Student: The target is a DUF2442 domain-containing protein from Mucilaginibacter sp., possibly just one domain of it: MIIIKSVSFENNNIIVQMSNGKIIETPINYYPNLSKGTKTQMDNYEIKGGGRWIHWEELDEDLSAEGFLSMEKTRH

The starting binder is an antibody Fv, its heavy chain (HC) and light chain (LC) each numbered sequentially: VH: EVQLQQSGPELVKPGASVKVSCKASGYSTTNRIIYWVKQSHGKSLEWIGYIDRLIDITSYNQKFKGKATLTVDKSSSTAFMHLNSLTSEDSAVYYCARFRYAGGELRGYWGQGTSVTVSS VL: DIVLTQSPASLAVSLGQRATISCKASQSLDLDGWGALNWYQQKPGQPPKLLIYAADERASAIPARFSGSGSGTDFTLNIHPVQEEDAATYYCQQTRDFSLTFGGGTKLEIK

Backbone model:
């Protein structure tokens, strides 16, 4: 299974490192709850479920590995 | 909390098609993946595929490619599963499901199931 | 595909006792330090209900009498003390890859 290894934020994008070596870069504004947050809030996340889920408790946002893989497909 | 409401039972003839709906209450950019699952009478569960309901991207279990087509109507927040060329092997209860991680815990949300009966 | 074998196929347990259900995988389900296995409860006419995820973590609102354990290829669901409402069929599911295979199920009856 392809899972989430880490995330970071640059130039109004989420940068997601996947377990297959892919890096997925998508605009933060695709995720309204996330884009409302401060940098400190966005940096305060947890990777859960063995890398299948990433969760921001303060921002009430939860995203899945499947969701990020879907975004990668739309880039092409 | 978000709930999933599926369309009612279907009784159809072999060779026909059926379209099962799964409507999510509320609008949210989170939990956008809808999973579809088949359960034949007295048997275990089989996942069919999933759809990202915001961008219409799908992934299918290879067994169901060509049999099932997953779509979404964004204006109504309704996901659909279309089954074609029905045979008696397609008679089953079909579920839609989604999952949300919140408050440190994972929760699953399932539709009530849609019975599809293919009779000759 | 990863094959999951559940045992026993059925069991009957007295009220208040322990039920133990086994799930064995054809391949390791270890995923980055996690056991990629879920447990579901299903009662007749109802959708499945998620009990356990990541091998040993209880889903939201699941009572502590349900517990999961195991790693690698061997996993166990324990129910103790068993209550009348626990009469159901239990399924394991691997989440190690996208085939998301389910076990064949274990029917639990209360004596």
């Amino acid at each position: 299974m392809i899972i989430i290894k880490s995330v970071s934020f640059e130039n109004n994008n989420i940068i997601v490192q996947m377990s297959n070596g892919k890096i997925i870069e998508t605009p933060i504004n695709y995720y309204p709850n996330l884009s409302k947050g401060t940098k400190t809030q966005m940096d305060n996340y947890e990777i859960k479920g063995g890398g299948r889920w990433i969760h921001w408790e303060e921002l009430d946002e939860d995203l899945s590995a499947e969701g990020f893989l879907s975004m990668e497909k739309t880039r092409h | 909390e978000v709930q999933l409401q599926q369309s009612g039972p279907e009784l159809v003839k072999p060779g026909a098609s059926v379209k099962v709906s799964c409507k999510a209450s509320g609008y949210s950019t989170t939990n956008r993946i809808i999973y579809w699952v088949k359960q034949s009478h007295g048997k275990s569960l089989e996942w069919i595929g999933y759809i990202d309901r915001l961008i219409d991207i799908t992934s299918y279990n290879q067994k169901f490619k060509g049999k099932a087509t997953l779509t979404v109507d964004k204006s109504s927040s309704t996901a659909f599963m279309h089954l074609n060329s029905l045979t008696s092997e397609d008679s089953a209860v079909y579920y839609c499901a989604r999952f949300r991680y919140a408050g440190g815990e994972l929760r699953g949300y399932w539709g009530q199931g849609t019975s599809v009966t293919v009779s000759s | 595909d990863i094959v999951l074998t559940q045992s026993p196929a059925s069991l009957a347990v007295s009220l208040g006792q322990r039920a133990t259900i086994s799930c064995k995988a054809s391949q390791s389900l270890d995923l980055d330090g996690w056991g990629a296995l879920n447990w579901y409860q299903q009662k007749p006419g109802q959708p499945p209900k998620l009990l356990i995820y990541a091998a040993d973590e209880r889903a939201s609102a699941i009572p502590a009498r349900f517990s999961g354990s195991g790693s690698g290829t061997d996993f166990t669901l324990n129910i103790h003390p068993v209550q009348e409402e626990d009469a159901a069929t239990y399924y394991c599911q691997q989440t190690r890859d996208f085939s998301l295979t389910f076990g064949g199920g274990t029917k639990l009856e209360i004596k």

How does it sit?

Tutor: HC CDR-H3 lies against the target's strands, with Tyr101 on Lys48 and His55 and Arg100 salt-bridged to Asp60. CDR-H1 and CDR-H2 cover the helix around target Glu66, while the LC reaches the target's N-terminus and Gly49–Gly50 loop. All structures and outcomes here are computed predictions, not measurements.

Student: With HC Arg100Lys and LC Arg96Ser, does the first variant hold onto the target as well as before?

Tutor: Yes, about as well, the prediction says. In the parent, HC Arg100 pairs with target Asp60, and LC Arg96 in CDR-L3 makes a backbone hydrogen bond with target Met1. The variant has no reliable pose, so what replaces them is uncertain. The parent stays.

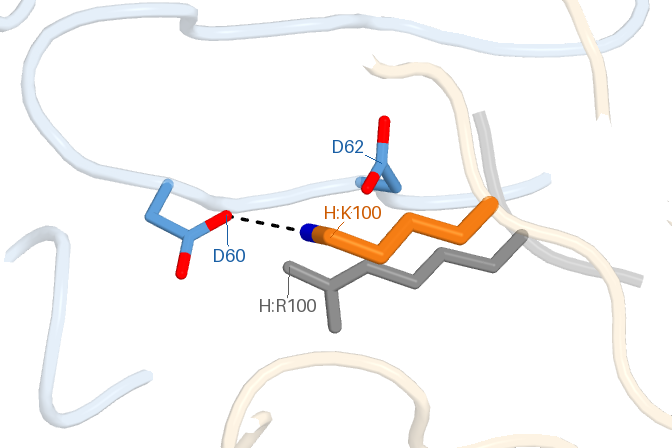
HC Arg100Lys near target Asp60 and Asp62, with the old side chain gray, the new one orange and target residues blue. Only one of the repeated predictions is pictured each time, with dashes for its possible hydrogen bonds; the text goes by what most predictions agree on, which may be fewer bonds.

Student: Do HC Tyr101Trp and LC Asp32Asn compromise binding?

Tutor: No, they are a predicted improvement and make the new parent. HC Trp101 keeps the packing on target Lys48 and His55 and spreads onto Trp53 and Asp62, though its backbone bond to His55 goes. LC Asn32 in CDR-L1 stays on target Ile3 but gives up the Lys5 salt bridge. The larger ring may cover the strands better, but neither substitution can be credited alone.

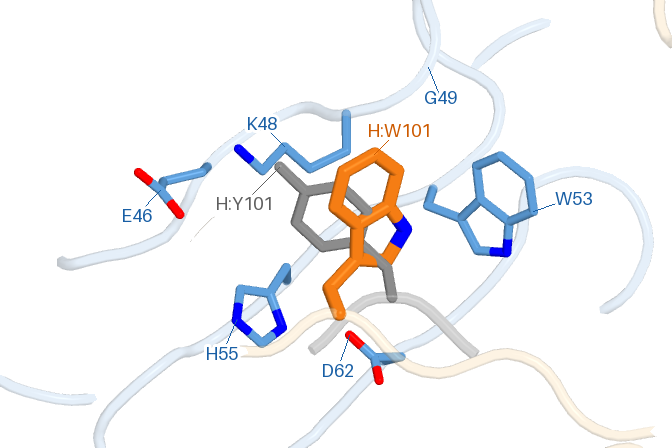
HC Tyr101Trp among target Lys48, Trp53, His55 and Asp62.

Student: Could HC Asp52Tyr boost affinity?

Tutor: No, predicted binding stays level, so the parent stands. This CDR-H2 aspartate has no lasting contact in the parent, and tyrosine only grazes target Tyr31, Asp62 and Leu63. Meanwhile HC Arg32 leaves target Tyr31, perhaps cancelling any gain.

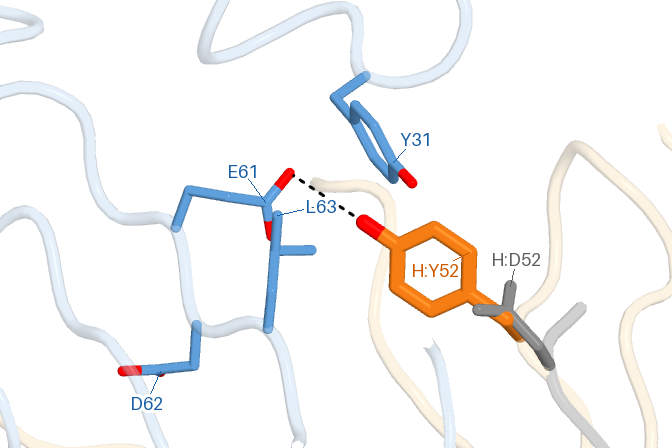
HC Asp52Tyr near target Tyr31, Asp62 and Leu63.

Student: Does the LC Leu100Asp variant grip as well as its parent?

Tutor: Yes, and even better in the model, so we carry it forward. The CDR-L3 leucine only brushes target Arg52, whereas aspartate forms a salt bridge with it, the likely source of the gain. HC Ser59 and Tyr50 also pick up hydrogen bonds to target Glu66 and the Gly67 backbone, respectively.

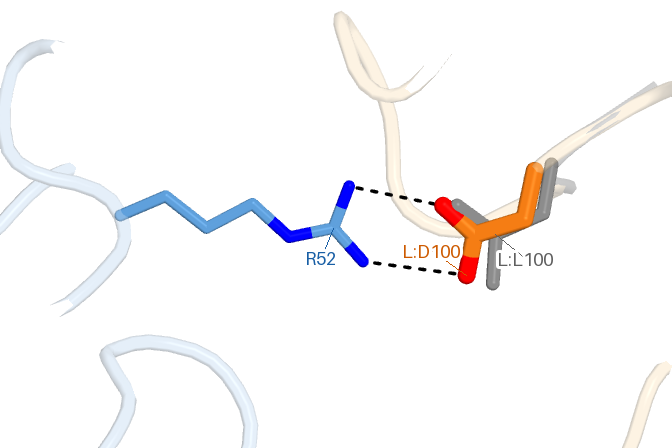
LC Leu100Asp beside target Arg52.

Student: Does HC Trp101Asp weaken binding?

Tutor: Yes, the predicted loss is large, and tryptophan stays. Its ring rests on target Lys48, His55 and Asp62. The variant cannot be placed with confidence, but a small carboxylate would presumably leave that surface uncovered and repel Asp62.

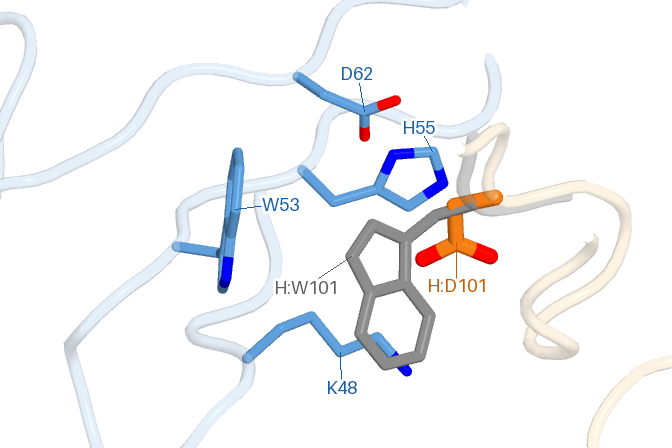
HC Trp101Asp laid onto the earlier design's pose, with target Lys48, Trp53, His55 and Asp62.

Student: Could HC Tyr27Lys with LC Asp100Arg strengthen the interaction?

Tutor: No, the pair is predicted to reduce binding and is dropped. HC position 27 in CDR-H1 makes no steady contact either way. LC Arg100 trades the salt bridge with target Arg52 for one with Glu66, and LC Asp97 loses its backbone bond to Arg52. Abandoning Arg52 is a plausible cause, though the HC substitution may contribute.

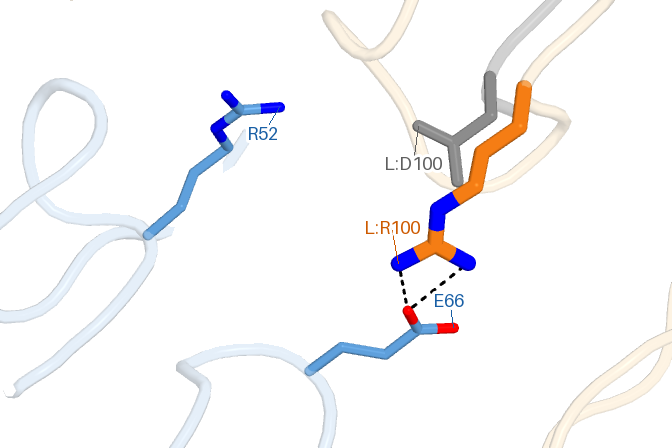
LC Asp100Arg with target Arg52 and Glu66.

Student: With LC Ala59Gln, does the binder hold on as well?

Tutor: Yes, it is predicted to hold better, and this becomes the parent. Neither residue at this CDR-L2 position keeps any contact with the target, so the contacts don't explain the gain.

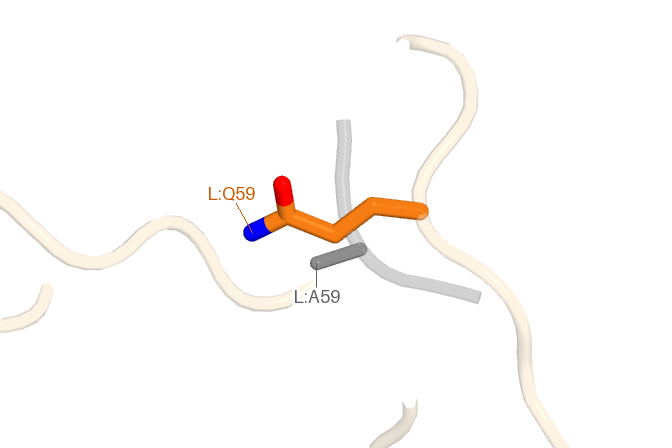
LC Ala59Gln, with no target residue close enough to draw.

Student: Do LC Leu31Ile and LC Phe98Met come at a cost?

Tutor: Yes, computed binding suffers, so both are discarded. Leu31 in CDR-L1 spans target Met1, Ile3 and Gly50, but isoleucine keeps only Gly50. Phe98 in CDR-L3 nestles among target Met1, Arg52, Ala65, Glu66 and Leu69, but methionine keeps only Glu66. Both stay hydrophobic, which suggests that shape matters too, although their shares of the loss can't be separated.

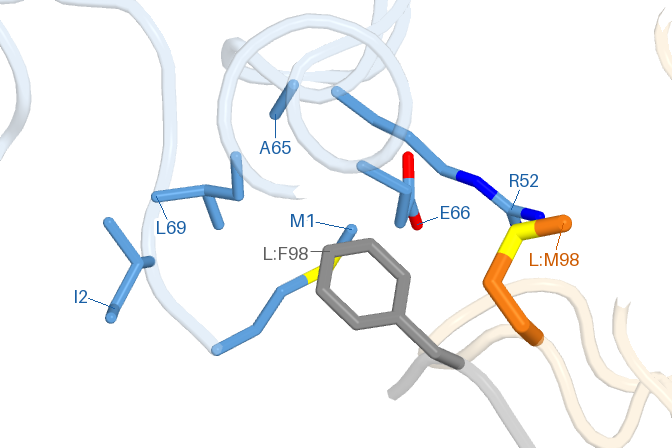
LC Phe98Met among target Met1, Arg52, Ala65, Glu66 and Leu69.

Student: Might LC Arg96Leu raise affinity?

Tutor: No, it is expected to lower it, and arginine stays. Arg96 lightly touches target Met1 and Arg52, and leucine only skims Met1. Nearby LC Phe98 loses target Leu69, so the effect may be indirect. Serine here was part of an uncertain tie, so arginine isn't clearly essential.

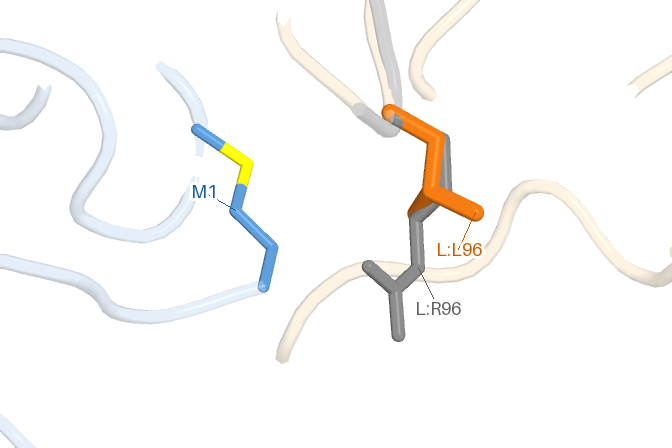
LC Arg96Leu near target Met1.

Student: Does a variant with HC Phe99Trp and LC Leu31Met keep its hold?

Tutor: No, it holds less well in the prediction and is set aside. Neither ring at HC position 99 in CDR-H3 steadily meets the target. LC Met31 retains target Met1 and Gly50 but misses Ile3, and LC Phe98 slips off target Arg52. New hydrogen bonds from HC Tyr50 apparently don't compensate, and either substitution could be responsible.

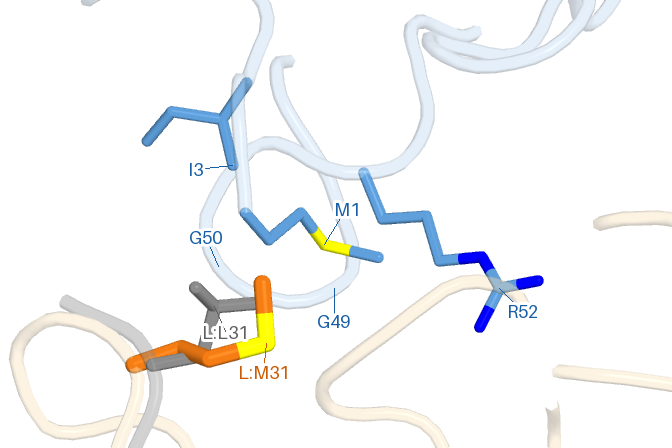
LC Leu31Met near target Met1, Ile3 and Gly50.

Student: Does LC Leu31Trp alone compromise binding?

Tutor: Yes, the model says it does, so leucine remains. Tryptophan packs against target Met1 and Ile3 but loses Gly50. Leucine seems to have the shape to bridge the N-terminus and the glycine loop, which extra bulk doesn't reproduce.

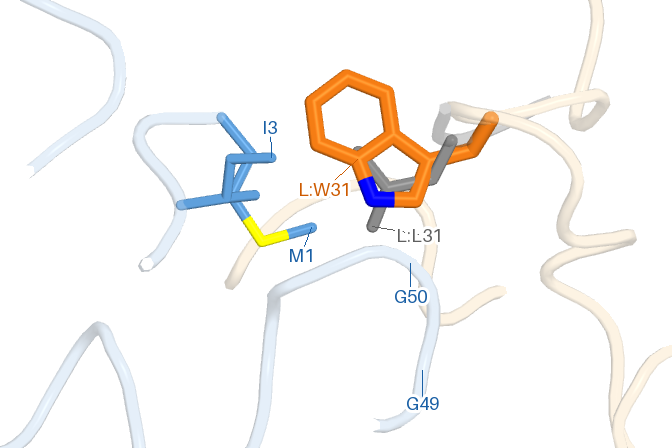
LC Leu31Trp near target Met1, Ile3 and Gly50.

Student: Could HC Ile55Val tighten binding?

Tutor: No, modelled binding stays level, and the parent is kept. Both side chains at this CDR-H2 position rest on target Tyr30 and Met71, so isoleucine's extra carbon seems dispensable.

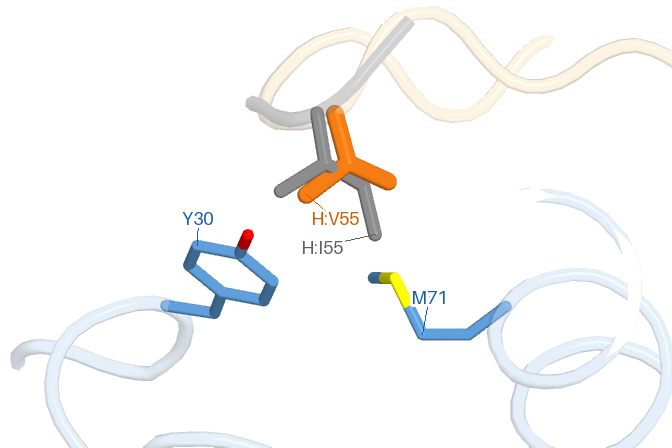
HC Ile55Val against target Tyr30 and Met71.

Student: Does the HC Ile33Val variant hold on as firmly?

Tutor: Yes, about as firmly by prediction, leaving the parent unchanged. In this parent the CDR-H1 isoleucine has no stable target contact, and valine makes none. Neighbouring HC Arg32 loses a hydrogen bond to the target Tyr30 backbone, at no evident cost.

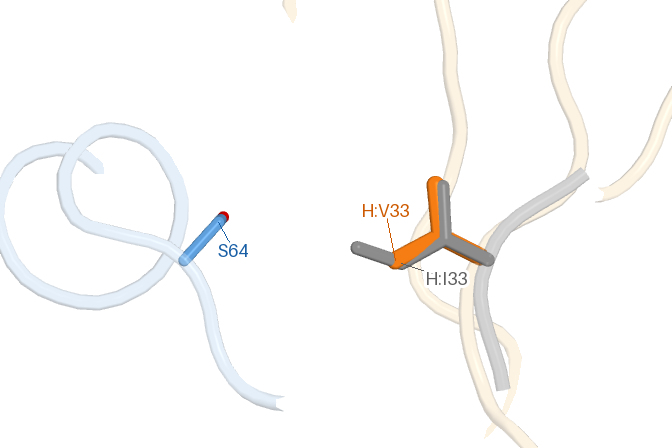
HC Ile33Val near target Ser64.

Student: Do HC Tyr50Thr and LC Asn32Gln hurt binding?

Tutor: No, they match the parent computationally and aren't adopted. In CDR-H2, threonine loses the tyrosine's packing on target Glu66. The longer LC glutamine keeps target Gly50 and adds Ile3. These changes may offset each other, or both may matter little.

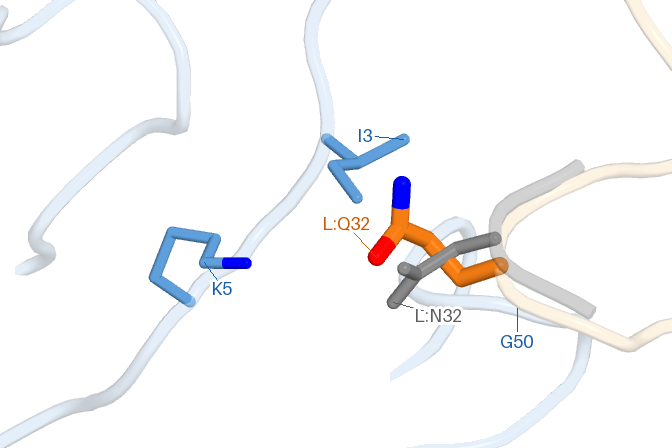
LC Asn32Gln near target Ile3, Lys5 and Gly50.

Student: Could HC Tyr50Arg, HC Leu54Phe and LC Trp34Tyr together boost binding?

Tutor: Yes, they are predicted to, and all pass into the new parent. HC Arg50 replaces packing on target Glu66 with a salt bridge, despite the like charge of target Arg52 nearby. HC Phe54 in CDR-H2 loses leucine's contact with target Pro32, while LC Tyr34 in CDR-L1 covers target Gly49 and Gly50 as tryptophan does. HC Trp101 also gains target Gly49 and a backbone bond to His55. The salt bridge is an appealing explanation, but no round isolates it.

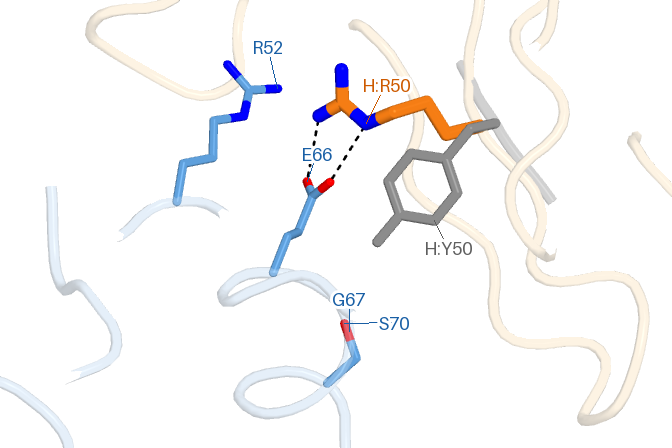
HC Tyr50Arg with target Arg52, Glu66, Gly67 and Ser70.

Student: With HC Ser59Leu, is the grip as good?

Tutor: Yes, it is modelled as about equal, and serine stays. This CDR-H2 position swaps a hydrogen bond to target Glu66 for packing against it, while LC Phe98 loses target Arg52. Either kind of contact with Glu66 seems acceptable here.

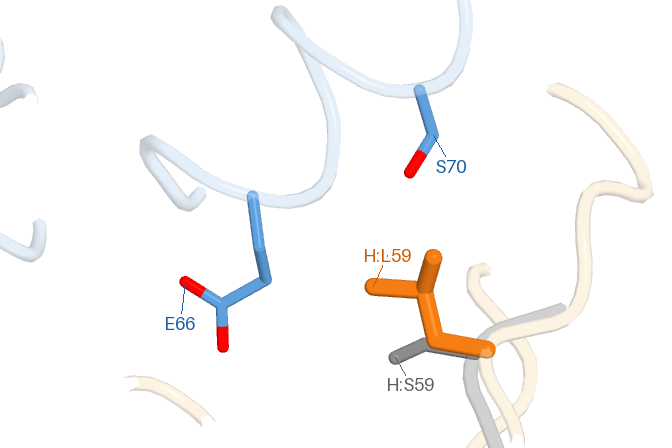
HC Ser59Leu beside target Glu66 and Ser70.

Student: Does LC Leu31Asp undermine binding?

Tutor: Yes, by a large predicted margin, so it is rejected. Aspartate abandons target Met1, Ile3 and Gly50 for a salt bridge with Arg52. LC Asp97 and HC Trp101 lose their backbone bonds to target Arg52 and His55, respectively. LC Asp100 already serves Arg52 in the parent, so another acid probably can't repay the lost hydrophobic packing.

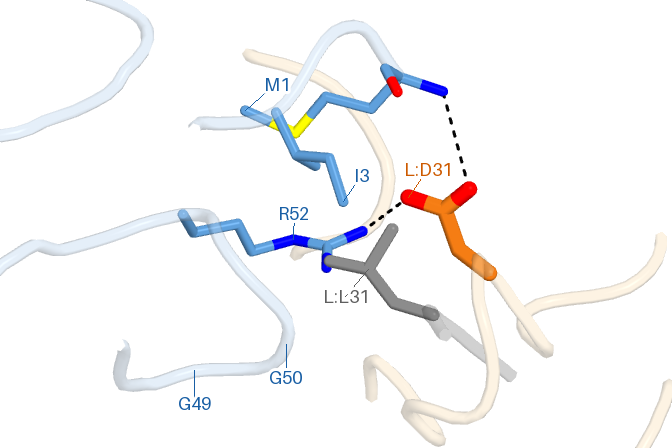
LC Leu31Asp with target Met1, Ile3, Gly50 and Arg52.

Student: Could HC Thr29Asn with HC Asp52Tyr improve affinity?

Tutor: No, binding is expected to stay level, and the parent stands. Position 29 in CDR-H1 has no steady contact before or after. Unlike aspartate, Tyr52 packs on target Glu66 and Gly67 and hydrogen-bonds to Glu66. HC Arg32 exchanges target Tyr31 for a salt bridge with Asp60. As in the earlier Tyr52 round, new contacts bring no clear gain.

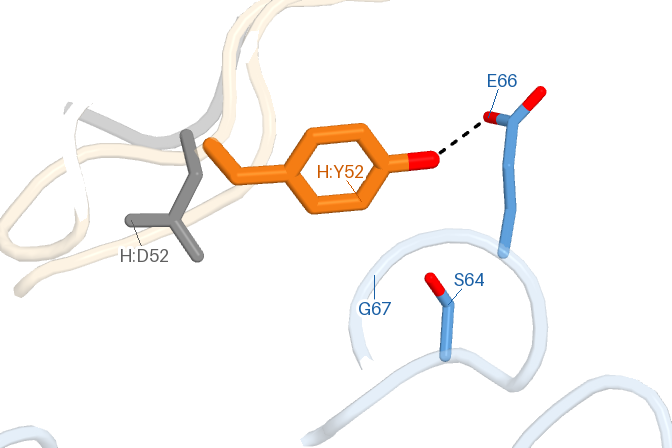
HC Asp52Tyr near target Ser64, Glu66 and Gly67.

Student: Which design is best overall?

Tutor: The parent carrying HC Tyr50Arg, Leu54Phe and Tyr101Trp with LC Asp32Asn, Trp34Tyr, Ala59Gln and Leu100Asp. Its predicted binding is far better than the start's, and its interface is modelled with confidence. Its sequence is: VH: EVQLQQSGPELVKPGASVKVSCKASGYSTTNRIIYWVKQSHGKSLEWIGRIDRFIDITSYNQKFKGKATLTVDKSSSTAFMHLNSLTSEDSAVYYCARFRWAGGELRGYWGQGTSVTVSS VL: DIVLTQSPASLAVSLGQRATISCKASQSLDLNGYGALNWYQQKPGQPPKLLIYAADERQSAIPARFSGSGSGTDFTLNIHPVQEEDAATYYCQQTRDFSDTFGGGTKLEIK

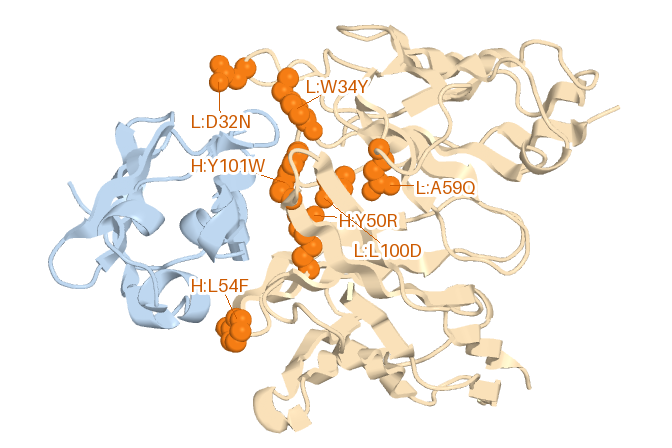
The final complex, with the target pale blue, the binder pale orange and side chains that differ from the start as orange spheres.

Student: So what does this target want from a binder?

Tutor: The predictions favor a large aromatic at HC 101, over the strands bearing target Lys48, Trp53 and His55. They favor leucine at LC 31, bridging target Met1, Ile3 and Gly50, and an acid at LC 100 facing target Arg52. With less certainty, since these were changed only alongside other positions, they favor phenylalanine at LC 98 between the target's N-terminus and helix, and arginine at HC 50 facing target Glu66. HC 33, 52, 55 and 59 tolerate the alternatives tried, and LC Gln59 is favored for no visible reason.

They disfavor acids at HC 101 or LC 31 most strongly, and also tryptophan at LC 31, leucine at LC 96 and probably arginine at LC 100. Here a salt bridge seems to pay when it adds to the hydrophobic packing, and not when it displaces it.